Interviewer: The target is the ferredoxin-type protein NapF from Vibrio: MVDVQRRQFFSHFLQQAKKANSTPRTVPRPPTAVSEDEFIERCDGCGLCAEHCPNHIITIANDLAQLDLELSSCSHCSQCKIVCSTGALNSPVSDCLLRPTVTSTCNPHMAMYCAECRDSCPTLAITIEPNQPPSIDAVRCNGCNLCRTQCPTSAIEMSIVQKL

The starting design is a 64-residue minibinder: NRRLRRLYRRLKREVPKKLIALVKRPPPGMSEEEQRRRGERFRRAYKRAMRQLRALRRRIAAAQ

Where do they meet?

Designer: All structures and binding effects here are computed predictions, not measurements. The binder uses two helices and their connecting loop. It spans the target's exposed L71 and acidic E70, a stretch from R148 to S154 that includes P152, and a largely hydrophobic patch around M110 and Y113.

Interviewer: The first candidate swaps in M30N and F42Y. The binder's loop residue M30 has no lasting target contact, while F42, in helix 2, rests against the target's M110 and Y113. What happens?

Designer: It scores below the start, which remains the baseline. Y42 keeps those partners and adds the target's C114, but binder R5 loses its packing against L71. The added hydroxyl may suit this greasy patch poorly, though M30N could also contribute.

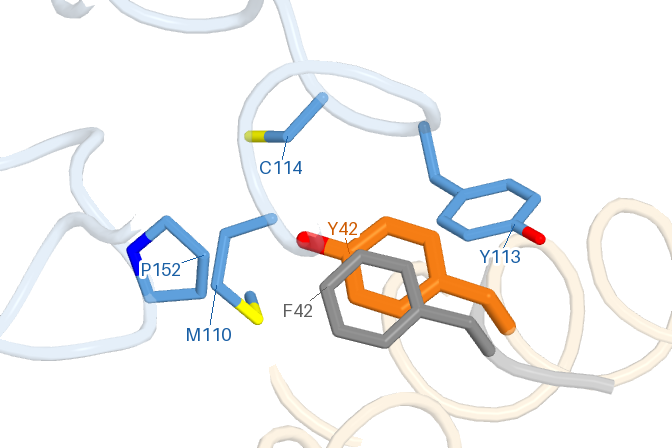
F42Y is shown with the old side chain gray, the new one orange, and target residues M110, Y113, C114 and P152 blue. In every panel, a dashed line is a polar contact in that particular model; only those that persist from model to model count as bonds in the text.

Interviewer: What about I20Y with V23F? I20 in helix 1 touches the target's M110, and V23 in the loop touches M110 and Y113.

Designer: Predicted affinity falls sharply, and no reliable binding arrangement emerges. The aromatic rings may need more room than this surface allows.

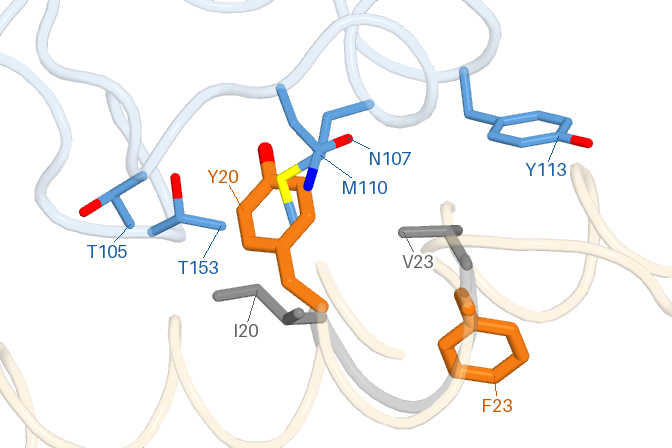
I20Y and V23F are overlaid on the baseline pose near target M110, Y113 and T153.

Interviewer: And Y8F with R57E? Y8 in helix 1 and R57 in helix 2 both lean on the target's L71.

Designer: That is a far poorer predicted binder, with no dependable placement. I suspect the charge reversal near an acidic part of the target, but removing the tyrosine hydroxyl might matter too.

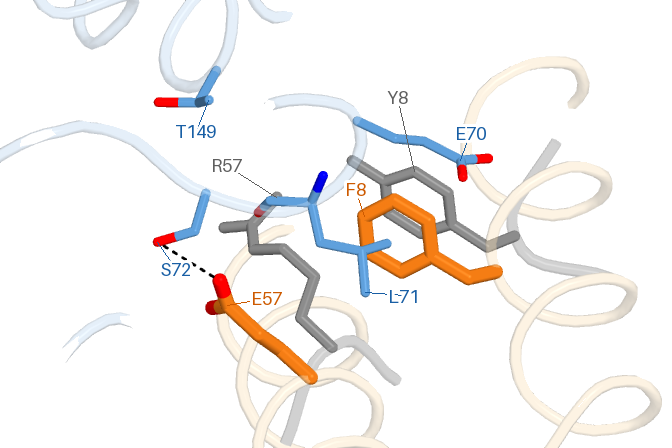
R57E and Y8F appear with target E70, L71, S72 and T149.

Interviewer: V23H and P26S both alter the loop, where V23 meets the target's M110 and Y113 and P26 grazes its H109. How do they fare?

Designer: The modelled interface deteriorates badly, leaving the binder's position uncertain. Histidine is larger and more polar than valine and may fit the patch poorly, while losing proline could loosen the loop.

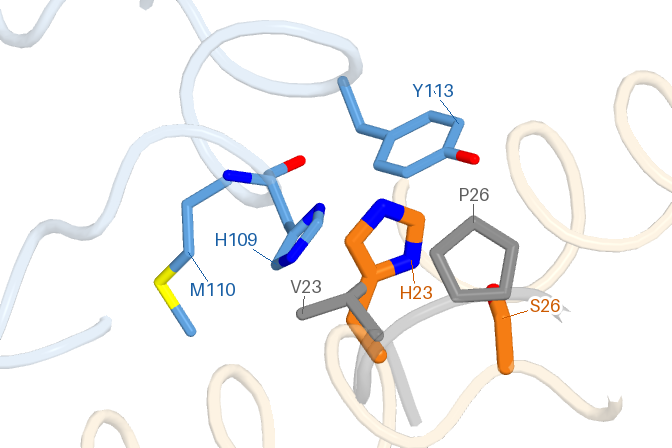
V23H and P26S are superimposed on the baseline pose beside target H109, M110 and Y113.

Interviewer: Take P16K with A61L. P16 in helix 1 touches the target's T153, and A61 in helix 2 has no consistent partner.

Designer: Predicted affinity rises greatly, and both swaps enter the baseline. K16 still touches T153, while L61 reaches the target's H56 and L71. Binder Y46 gains a hydrogen bond to the target's Q150 backbone, although binder K12 stops bonding to S154. Removing proline may steady helix 1, and leucine probably buries more hydrophobic surface. Their shares of the gain can't be separated.

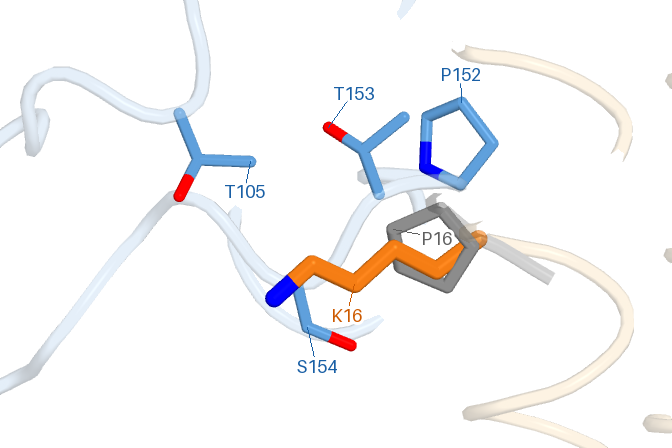
P16K is shown among target T105, P152, T153 and S154.

Interviewer: From that baseline, what do Q35L and F42V do? In helix 2, Q35 brushes the target's M112 and Y113, and F42 now contacts M110, Y113 and C114.

Designer: They are predicted to diminish binding. L35 finds no stable partner, and V42 retains only Y113. Valine seems too short to cover what the ring covers.

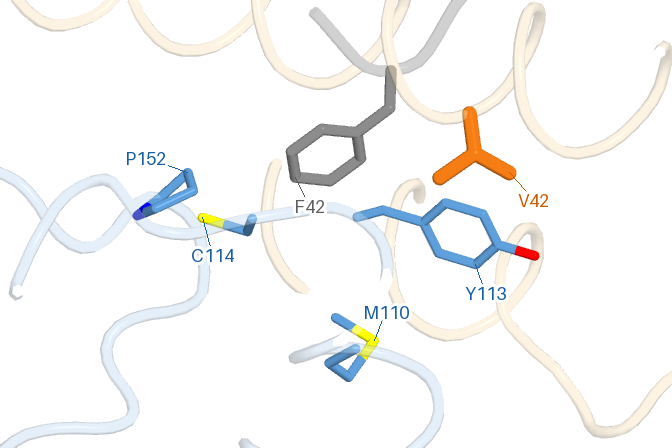
F42V is drawn with target M110, Y113, C114 and P152.

Interviewer: Suppose F42P replaces that same ring, alongside I60W, where the helix 2 isoleucine touches the target's L71?

Designer: The candidate scores far below the baseline and cannot be placed with confidence. Proline removes the aromatic surface and probably distorts helix 2. Tryptophan might also crowd L71.

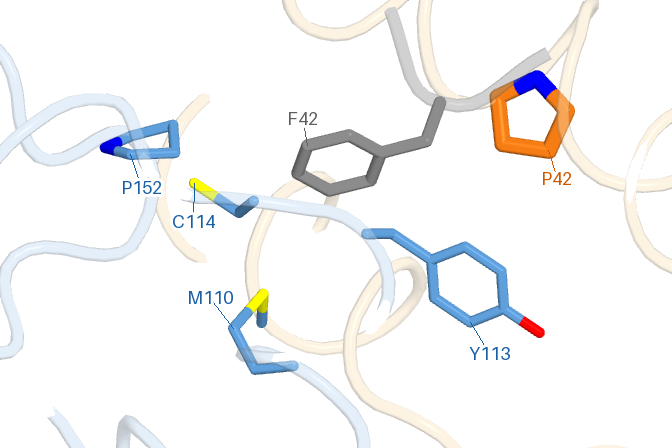
F42P is laid over the baseline pose by target M110, Y113, C114 and P152.

Interviewer: How about K12E with R57E? K12 in helix 1 sits near the target's similarly charged R148. R57 now hydrogen-bonds to the target backbone at L71 and T149, besides lying against L71.

Designer: Predicted affinity drops steeply, with no trustworthy pose. Glutamate at 12 could in principle relieve repulsion, but at 57 it cannot donate hydrogen bonds to backbone carbonyls. That loss may mask any benefit from K12E.

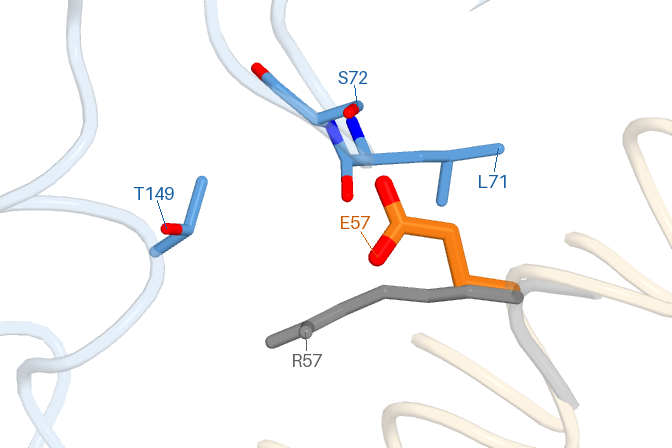
R57E is overlaid on the baseline pose with target L71, S72 and T149.

Interviewer: Consider F42M and I60K, which replace the ring on the target's M110 patch and the isoleucine on its L71.

Designer: The modelled interface deteriorates. The binder shifts, neither new side chain holds a contact, and binder R5 loses its salt bridges to the target's D68 and E70. New backbone hydrogen bonds to the target's T149 and C151 apparently don't compensate. These flexible side chains may seat helix 2 less well.

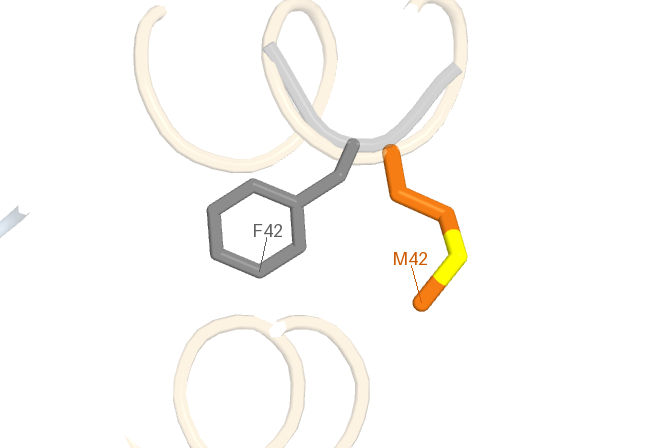
F42M is shown with the old binder laid onto the new pose and no target residue close enough to draw.

Interviewer: What follows from K16L and V23W? K16 lies against the target's T153, and V23 against M110 and Y113.

Designer: A much poorer predicted binder, whose docking is unresolved. As with phenylalanine and histidine, a ring at 23 may be too bulky, though each comes with another swap.

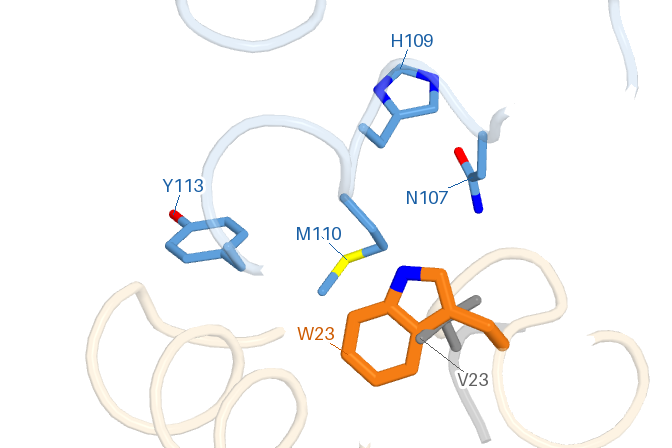
V23W appears beside target N107, H109, M110 and Y113.

Interviewer: And Y46W with R57M? Y46 in helix 2 hydrogen-bonds to the target's E116 and Q150 and touches P152. R57 bonds to the target backbone at L71 and T149.

Designer: The pair is predicted to diminish binding severely, and no clear pose forms. Methionine lacks arginine's hydrogen-bond donors, and tryptophan may not fit the space at 46. Either could be responsible.

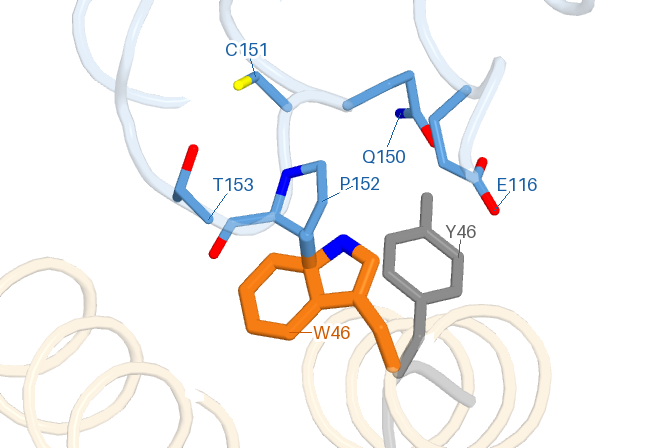
Y46W is drawn among target E116, Q150, C151, P152 and T153.

Interviewer: Q35W and R57F put rings at the light contact with target M112 and Y113 and at the contact with L71 and T149. What is the result?

Designer: It scores far below the baseline, without a convincing placement. Phenylalanine could cover a leucine but cannot supply arginine's hydrogen bonds, suggesting that hydrophobicity isn't enough at 57. The role of W35 is unclear.

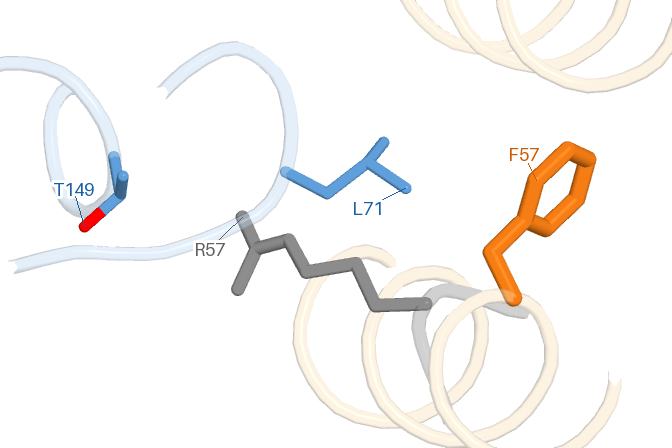
R57F is shown with target L71 and T149.

Interviewer: What of L19V with P26S? L19 in helix 1 touches the target's P152, and P26 skims H109.

Designer: Predicted affinity is about unchanged, so the baseline stays. V19 contacts the target's M110, P152 and T153, and S26 hydrogen-bonds to Y113. Meanwhile, binder I20 loses T153 and binder F42 loses M110, so gains and losses may cancel. Tolerance of P26S here points toward V23H as the problem in the earlier pairing.

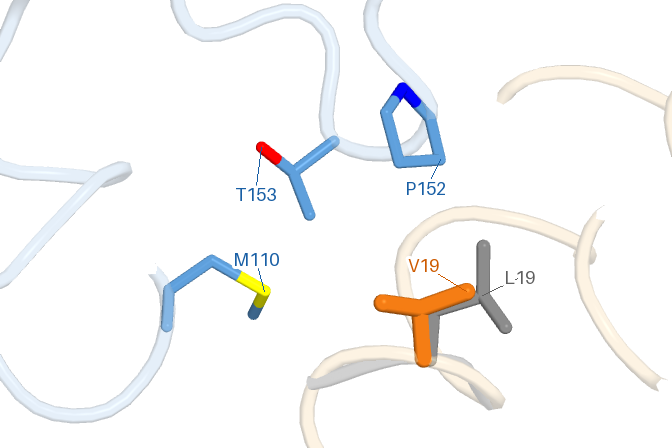
L19V appears with target M110, P152 and T153.

Interviewer: Take R5M with F42L. R5 in helix 1 forms salt bridges with the target's D68 and E70 and touches L71. F42 covers M110, Y113 and C114.

Designer: The modelled interface deteriorates greatly. In a shifted pose, M5 only grazes L71, L42 has no lasting contact, and binder R9 loses its salt bridge to E70. Removing charge pairing and aromatic packing together probably loosens both ends of the interface.

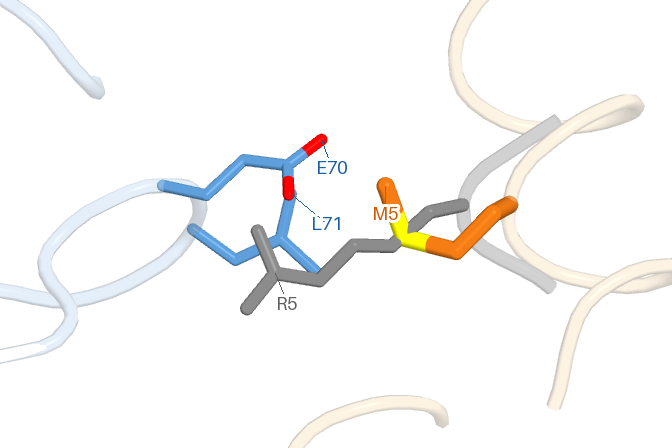
R5M is shown near target E70 and L71, with the old binder laid onto the new pose.

Interviewer: What if F42L replaces that ring alongside M50S? M50 in helix 2 only brushes the target's T149 and Q150.

Designer: Predicted affinity falls a long way, and the binding geometry is uncertain. Leucine may be a poor substitute for a flat ring, and serine could weaken the helix.

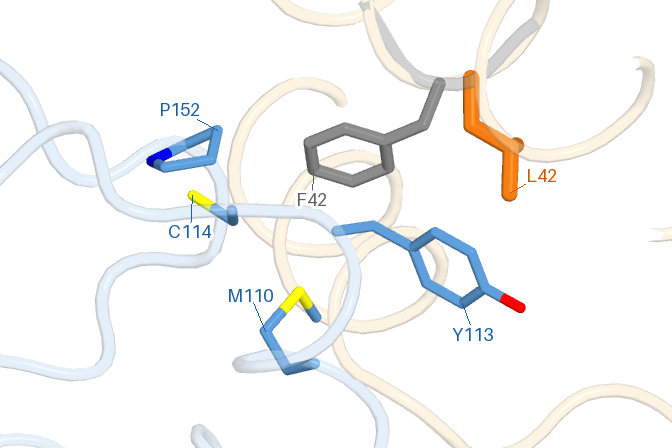
F42L is superimposed on the baseline pose beside target M110, Y113, C114 and P152.

Interviewer: How do I20V and R57I fare? I20 now touches the target's T153, while R57 engages L71 and T149.

Designer: They make a far poorer predicted binder. V20 just reaches the target's T105, I57 has no stable partner, and binder Y46 loses its bond to the Q150 backbone. The lost arginine is the likelier cause, given the other swaps at 57, but shortening I20 may add to it.

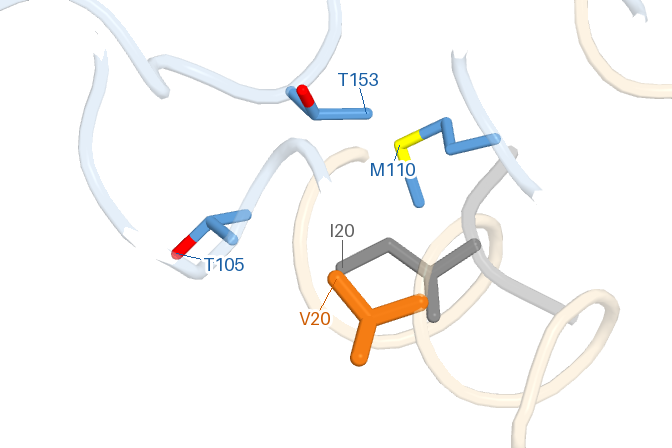
I20V is drawn with target T105, M110 and T153.

Interviewer: And F42W with Y46A? F42 sits on the target's M110, Y113 and C114. One helical turn away, Y46 bonds to the target's E116 and Q150 and touches P152.

Designer: Together they are predicted to boost binding, and both join the baseline. W42 keeps the ring's partners and extends to P152, which A46 also touches. The tyrosine's hydrogen bonds disappear, but binder K24 and R43 gain hydrogen bonds with the target's Y113. Alanine may make room for the larger ring, though neither swap is seen alone.

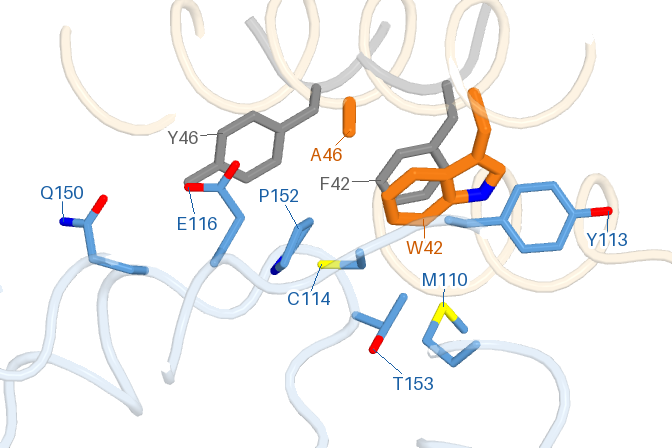
F42W and Y46A appear with target M110, Y113, C114, E116, Q150 and P152.

Interviewer: Which design comes out best overall?

Designer: The one carrying P16K, A61L, F42W and Y46A. It scores far above the start, and its interface is predicted with confidence. Its sequence is: NRRLRRLYRRLKREVKKKLIALVKRPPPGMSEEEQRRRGERWRRAAKRAMRQLRALRRRILAAQ

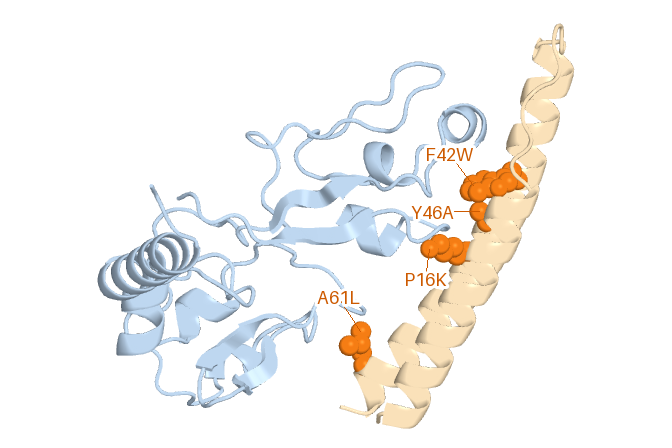
The whole final complex shows the target in pale blue and the binder in pale orange, with side chains that differ from the start as orange spheres.

Interviewer: So what does this target want from a binder?

Designer: The predictions favor a broad aromatic side chain at binder position 42 against the target's M110, Y113 and C114, with tryptophan beside a small residue at 46 doing best. Nearby, they favor aliphatic side chains at binder positions 19 and 20 and compact valine at 23.

Around the target's L71, they favor packing from binder Y8, I60 and L61, the last arriving together with lysine in place of the helix 1 proline. Binder R57 supplies hydrogen bonding to the target backbone, and binder R5 and R9 pair with the acidic patch at D68 and E70.

They disfavor replacing R57, putting rings at 23, or using nonaromatic residues at 42. Since every candidate pairs swaps, these recurring patterns are firmer guides than the apparent effect of any single swap.